Mutating a nanobody against a phage tail protein

The target is a phage tail protein, possibly a single domain of it: MFAAKSTCGFYDPSFQQCIPDDAVEITADEHMVLLEGQGKGKLISWGDDGYPFLTEMPAPSPEQLATVERAWRDSRLSATDSVVARHRDEQEEALGTTLTSEQYVELQTYRRTLRNWPEAGGFPLSEHRPPAPTWLSTLPQ

The starting nanobody, numbered sequentially rather than by an antibody scheme, is: QVQLQESGGGLVQAGGSLRLSCAASGSISNNYRVTWYRQAPGKQREWVATMPIVGGIRYASSVEGRFTLSRDNAKNTVYLQMNSLKPEDTAVYYCNLVYRLEQYWGQGTQVTVSS

Modelled complex:
């Protein structure tokens, strides 16, 4: 089994003929332990000697965390769009609504808090995400 | 558990020789990779040489032809023979042993090459 720093890849000469010039030989056991570590959330890194080893994943930057939190916020807004649309249609029918007036106000407050999440003091820490109304998870689909 | 003991450092004049030893003790077979690094004051750690589990011994271009790795499997000891030493070889030399992908480090041995 061969490992190449230039490609961050592993090569078996029994099945592959194009092996990078910088490749180093490793044992099958070394390769297996590297893959197991990667599956457990570790990162394969490469030394100046060209050999692979395992390291812990680096902590995400504030910019990376912000990207994740904006995507989360957008998904929550998208998931509630149909709930808003249903309530408005039901109001026009005048036969009663699935949400109470209080629940609709809570939903609109939640959605406003979501839109403002990037400006919140706890952003981009996921533990400070705006909480959803508890009843939102119980709605009929 | 594996422990490493480095030895063989010291003061030598340019053109001289030293032999560093990296002795492994504890619950260990002879299936390990040994890498020597060195670090001069105020500089980043530099790779020197690697004795892999399989394949050939590898050297940094700065030391190739002057430094030689060897091992004594009966003693679980790896030797770095350093010949034709230069003042730029002055550093703390560290032995790194990787056994079942666990890394073990010695405390380092000082090598000082005077002009």
């Amino acid at each position: 089994m061969f490992a190449a720093k230039s490609t961050c890849g592993f090569y078996d000469p029994s099945f592959q003929q194009c092996i990078p010039d910088d490749a180093v030989e490793i044992t099958a056991d070394e390769h297996m332990v590297l893959l197991e570590g990667q599956g457990k959330g570790k990162l394969i890194s490469w030394g100046d000697d060209g050999y692979p080893f395992l390291t812990e994943m680096p902590a995400p930057s504030p910019e990376q965390l912000a990207t994740v939190e904006r995507a989360w916020r957008d998904s929550r807004l998208s998931a509630t769009d149909s709930v808003v649309a249903r309530h408005r249609d039901e109001q026009e029918e005048a036969l009663g609504t699935t949400l109470t007036s209080e629940q609709y106000v809570e939903l609109q407050t939640y959605r406003r808090t979501l839109r403002n999440w990037p400006e919140a003091g706890g952003f981009p820490l996921s533990e400070h995400r705006p909480p959803a109304p508890t009843w939102l998870s119980t709605l009929p689909q | 558990q594996v422990q490493l003991q480095e030895s063989g450092g010291g003061l030598v004049q340019a053109g001289g020789s030293l032999r560093l030893s990296c002795a492994a003790s504890g619950s260990i077979s002879n299936n390990y990779r040994v890498t020597w690094y060195r670090q001069a004051p105020g500089k980043q750690r530099e790779w020197v040489a690697t004795m892999p589990i399989v394949g050939g011994i590898r050297y940094a271009s700065s030391v190739e032809g002057r430094f030689t790795l060897s091992r004594d499997n009966a003693k679980n000891t790896v030797y770095l023979q350093m010949n034709s030493l230069k003042p730029e070889d002055t550093a703390v030399y560290y032995c790194n042993l990787v056994y079942r992908l666990e890394q073990y480090w010695g405390q380092g041995t000082q090598v000082t090459v005077s002009s």

All structures and all changes in binding described here are computed predictions, and none has been checked by measurement.

The first variant combines R33I in the binder's CDR1 with L101R in its CDR3, and it is disfavored by the calculation. One loop trades a positive charge for a branched hydrocarbon, while the other does the reverse. Neither the parent sequence nor the variant has a reliable placement on the target, so contacts cannot explain the result. The starting sequence remains the parent.

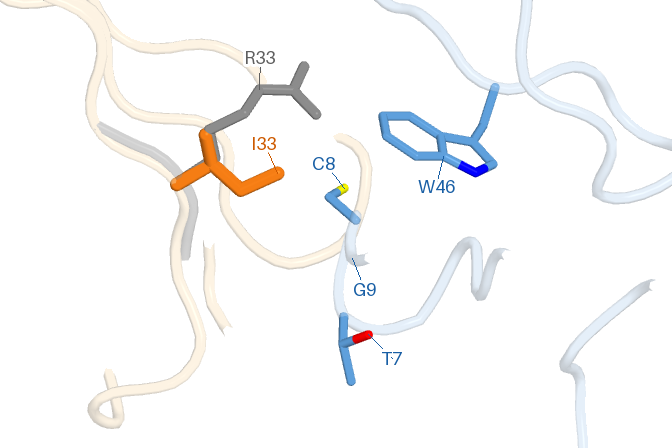
R33I near target Thr7, Cys8, Gly9 and Trp46, with the old binder laid onto the new pose, the old side chain in gray, the new one in orange and target residues in blue. In every panel, a dashed line is a polar contact in that particular model; the text counts only contacts that most of the models share.

Changing three consecutive CDR2 residues with P52R, I53F and V54F is predicted to impair binding. The loop loses a rigid proline and takes on a long cation and two aromatic rings. That much bulk may be hard to accommodate, but the binding mode is still uncertain and no single mutation can be blamed.

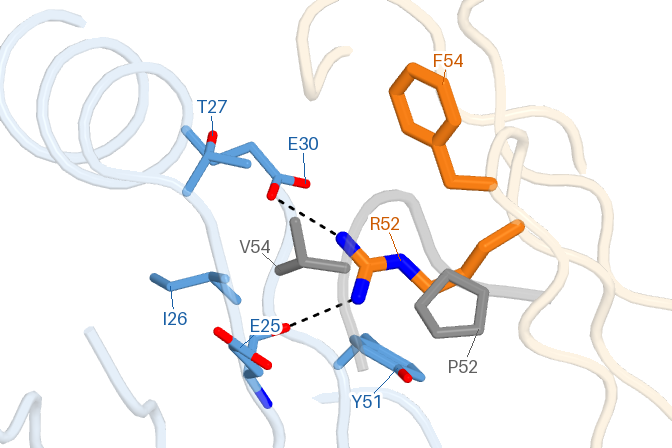
P52R and V54F beside target Glu25, Ile26, Thr27, Glu30 and Tyr51.

R58M, at the far end of CDR2, is expected to hurt. Methionine keeps a long, flexible side chain but lacks arginine's charge and hydrogen-bond donors. With neither complex modelled confidently, the loss cannot be traced to a particular interaction.

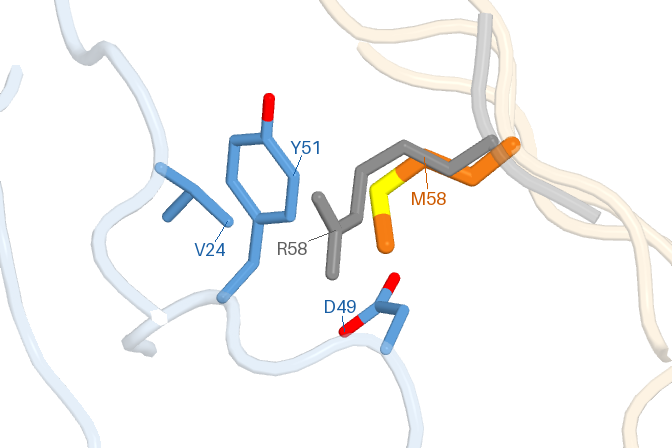
R58M with target Val24, Asp49 and Tyr51.

Together, R33K, I53V and G55Y are disfavored by the calculation. The first two mutations are conservative, whereas the third puts a large ring where CDR2 has a flexible glycine. Again there is no dependable picture of the interface, and the parent sequence is unchanged.

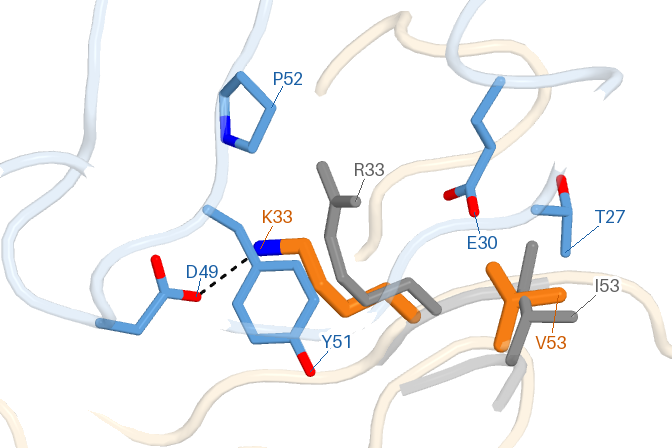
R33K and I53V with target Thr27, Glu30, Asp49, Tyr51 and Pro52.

R33L on its own is predicted to impair binding. Although the nanobody's position remains unresolved, this variant isolates binder residue 33. It suggests that arginine's charge, reach or hydrogen bonding offers something that a nonpolar leucine cannot, and the arginine stays.

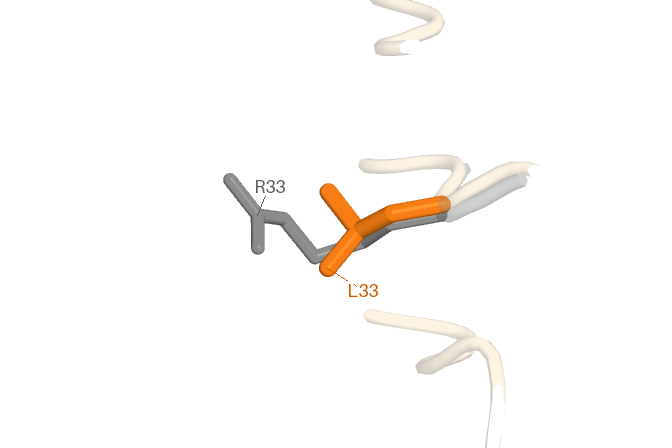
R33L, with the old binder laid onto the new pose and no target residue near enough to draw.

E102I, in CDR3, is predicted to improve binding. The nanobody now has a defined placement: its Pro52 rests against target Tyr51, its Val54 lies along target Glu25, Ile26 and Thr27, and its Leu101 forms a backbone-to-backbone hydrogen bond with target Leu54. The new Ile102 itself only grazes that same target leucine. The benefit may therefore come less from added packing than from removing a carboxylate, which is costly to strip of water beside a nonpolar surface. This variant becomes the parent sequence.

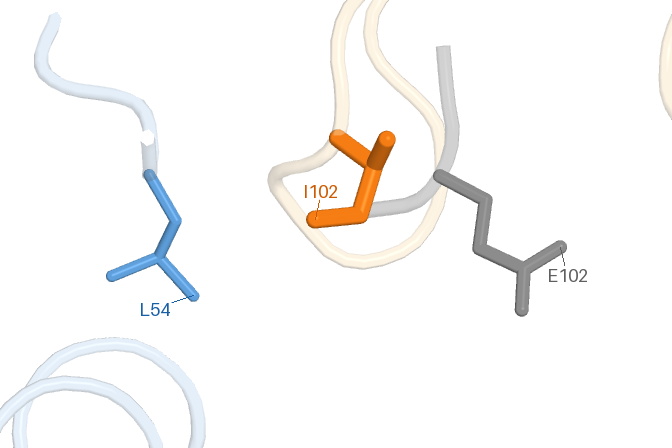
E102I next to target Leu54.

The pair P52V and R100P is strongly disfavored by the calculation. In the parent, binder Pro52 sits against target Tyr51 and binder Arg100 just brushes target Val33, but the variant cannot be placed reliably. Proline restricts the backbone, so removing one from CDR2 and adding one to CDR3 could reshape either loop. Their effects cannot be separated, and both are discarded.

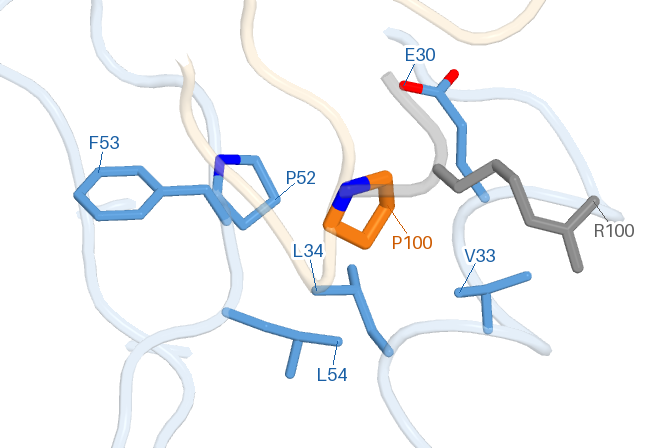
R100P, with the variant laid onto the earlier design's pose, near target Glu30, Val33, Leu34 and Leu54.

L101F is expected to hurt. Besides its backbone hydrogen bond, binder Leu101 nestles among target Glu30, Val33, Leu34, Phe53 and Leu54, between a helix and a strand. With phenylalanine the binding mode becomes uncertain. The surroundings are largely hydrophobic, but a larger, rigid ring probably fits them poorly, and the mutation is dropped.

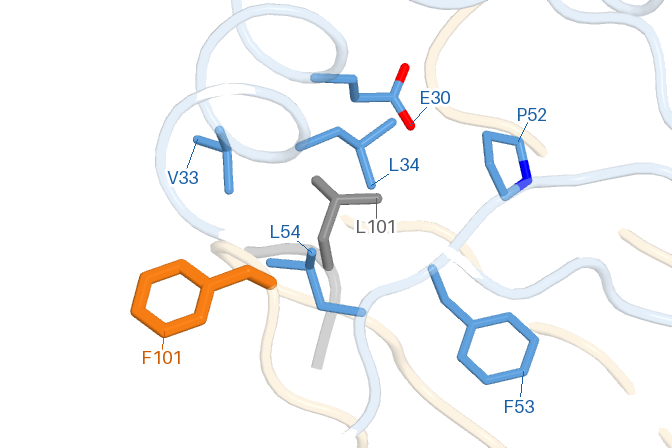
L101F among target Glu30, Val33, Leu34, Pro52, Phe53 and Leu54.

V54H, in CDR2, is predicted to impair binding severely. The binder's valine lies against target Glu25, Ile26 and Thr27, and with histidine there is no longer a trustworthy model of the complex. An imidazole might seem a reasonable partner for a glutamate, but the loop may approach this strand too closely to admit a ring. The parent sequence is retained.

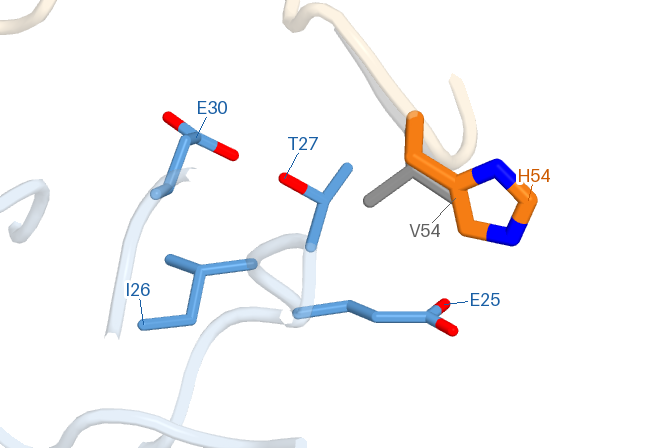
V54H beside target Glu25, Ile26, Thr27 and Glu30.

V54A combined with R100L is favored by the calculation. Binder Ala54 still touches target Glu25 and Ile26 but no longer reaches Thr27. Binder Leu100, like the arginine before it, makes only glancing contact with target Val33. Elsewhere, binder Thr50 loses its hydrogen bond to target Asp49, so the contacts do not account for the gain. A preference for a small residue at binder position 54 would agree with the histidine result, though R100L could equally be responsible. Both mutations enter the parent sequence.

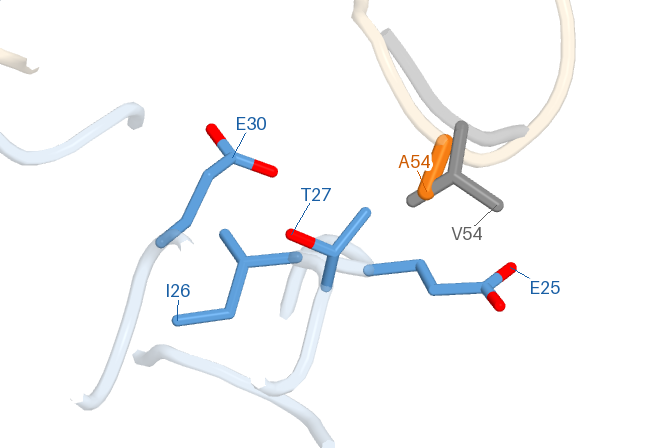
V54A beside target Glu25, Ile26, Thr27 and Glu30.

L101Q is expected to help. The binder's new glutamine preserves the contacts with target Val33, Leu34 and Leu54, along with the backbone bond to Leu54. It also forms a hydrogen bond to target Glu30, which leucine could only lean against. A likely explanation is that this site is chemically mixed: glutamine's methylene groups suit the nonpolar residues, while its amide gives the carboxylate a partner. L101Q is carried forward.

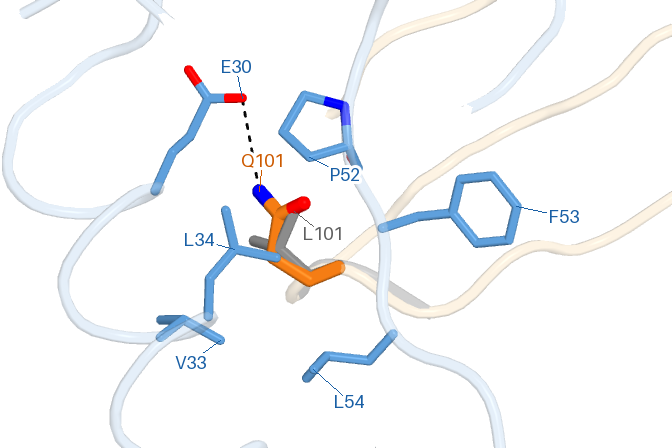
L101Q among target Glu30, Val33, Leu34, Pro52, Phe53 and Leu54.

A variant with T35A and I53V is expected to hurt considerably. Binder Ala35 loses threonine's hydrogen bond and contact with target Asp49, while binder Val53 touches target Thr27 as well as the Glu30 that isoleucine meets. The changes spread further. Binder Trp47 and Arg58 gain contacts with target Asp48 and Val24, respectively, and binder Thr50 regains its bond to target Asp49. However, binder Ala54 parts from target Ile26, and hydrogen bonds to the target backbone disappear, from binder Arg33 to Pro52 and from binder Gln101 to Leu54. Those bonds may hold the loops in register in a way the new contacts cannot replace. The variant is set aside.

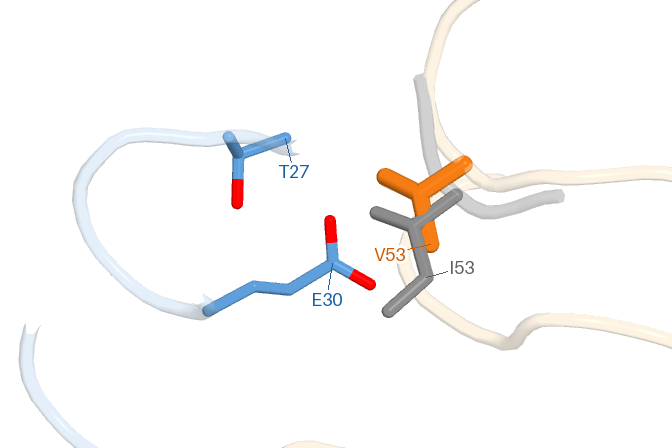
I53V with target Thr27 and Glu30.

N30S, T35A and Q101G together are predicted to improve binding. Binder residue 30 has no lasting contact with the target as either asparagine or serine. Binder Ala35 gives up the hydrogen bond to target Asp49 and scarcely reaches it, but binder Thr50 now presses against that aspartate and bonds to it. Binder Gly101 sheds glutamine's side-chain interactions yet keeps the backbone bond to target Leu54. In CDR2, Ile53 gains contact with target Thr27 and Ala54 loses target Ile26.

T35A also occurs in the preceding variant, so its effect must be read in context, and none of these three mutations can take sole credit. Still, the result suggests that the backbone bond at binder position 101 matters more than the side chain. All three join the parent sequence.

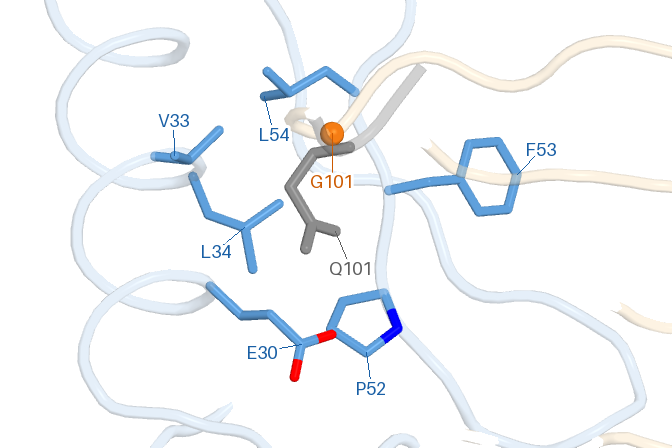
Q101G among target Glu30, Val33, Leu34, Pro52, Phe53 and Leu54.

T50W is heavily disfavored by the calculation. Binder Thr50 fits against target Asp49 and Tyr51 and hydrogen-bonds to the aspartate, whereas the tryptophan variant has no well-defined placement. The indole probably overfills a site suited to a small hydroxyl-bearing residue. Threonine stays.

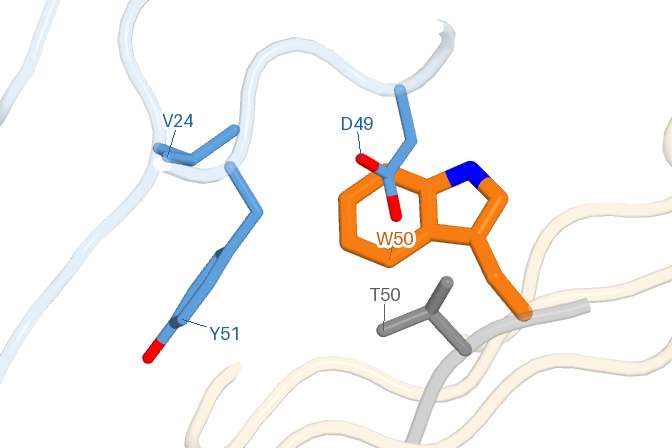
T50W with target Val24, Asp49 and Tyr51.

R33Y with I102T is predicted to impair binding greatly. In the parent, binder Arg33 forms a salt bridge with target Glu30, lies against Tyr51 and donates a hydrogen bond to the backbone of target Pro52. Binder Ile102 rests on target Leu54. The variant's binding mode is unresolved. Tyrosine cannot make the salt bridge, and threonine brings a hydroxyl to a nonpolar contact, so either could contribute. Neither is kept.

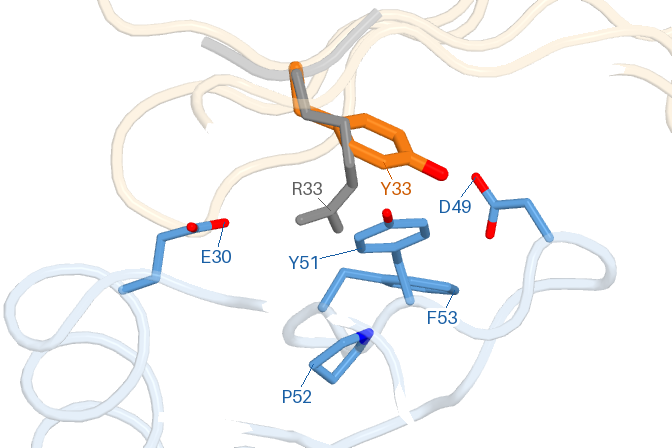
R33Y, with the variant laid onto the earlier design's pose, near target Glu30, Asp49, Tyr51, Pro52 and Phe53.

The combination of R33K, A35S and P52T is expected to hurt. Binder Lys33 stays against target Tyr51, but pairs with Asp49 instead of Glu30 and lacks the bond to the backbone of target Pro52. Binder Ser35 only skims target Asp49, as alanine does, and binder Thr52 keeps proline's contact with target Tyr51. That tyrosine gains binder Val98 as a neighbor but loses binder Thr50 and Arg58, and binder Ile102 leaves target Leu54. Lysine's single amino group may be unable to bridge partners as a guanidinium does, although the other mutations could also drive the rearrangement. The parent sequence stands.

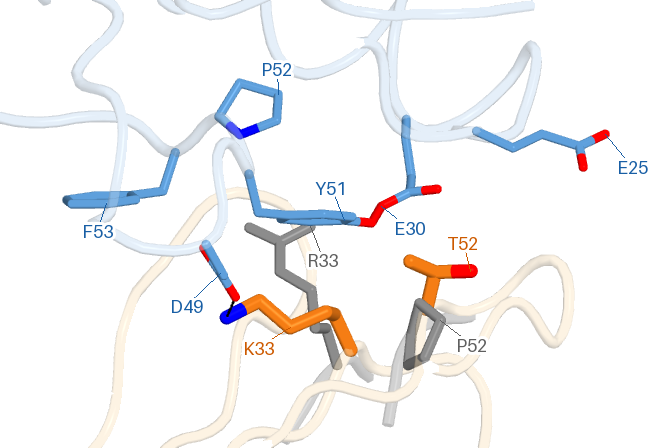
R33K and P52T with target Glu25, Glu30, Asp49, Tyr51, Pro52 and Phe53.

The best design overall carries N30S, T35A, V54A, R100L, L101G and E102I relative to the start: QVQLQESGGGLVQAGGSLRLSCAASGSISSNYRVAWYRQAPGKQREWVATMPIAGGIRYASSVEGRFTLSRDNAKNTVYLQMNSLKPEDTAVYYCNLVYLGIQYWGQGTQVTVSS

It is predicted to bind far better than the starting nanobody, and its interface is modelled with moderate confidence.

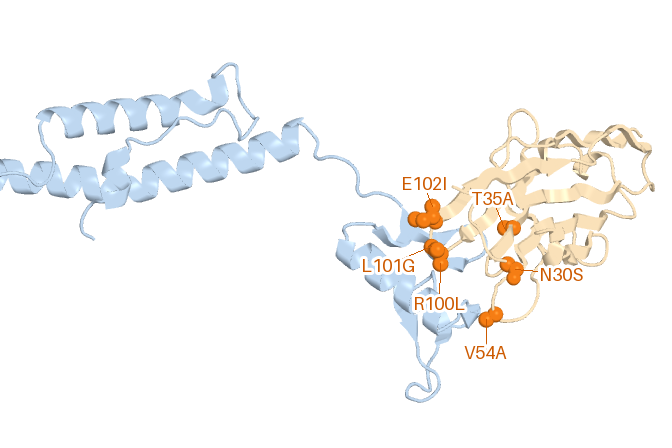
The whole final complex, with the target in pale blue, the binder in pale orange and the side chains that differ from the start as orange spheres.

Against this target, the predictions favor a binder that covers the strand from Tyr51 to Leu54 and supplies polar partners to the nearby Glu30 and Asp49. Arginine is preferred at binder position 33, where it links target Glu30, Tyr51 and the Pro52 backbone. Binder Thr50 offers a compact hydroxyl to target Asp49, binder Arg58 bonds to the backbone of that aspartate, and framework Trp47 lies against it. The binder's Thr50, Pro52 and Arg58 also gather around target Tyr51, while its Ile53 and small Ala54 cover target Thr27, Glu30 and Glu25.

In CDR3, the calculations favor a backbone hydrogen bond from position 101 to target Leu54, which glutamine or even glycine can provide. They also prefer nonpolar isoleucine to glutamate at binder position 102, and they place binder Val98 and Gln103 against target Phe53. The clearest things to avoid are bulky rings at binder positions 50, 54 and 101. Every variant that replaces binder Arg33, Pro52, Ile53 or Arg58 is also disfavored, although the evidence for Pro52 and Ile53 comes only from combined mutations.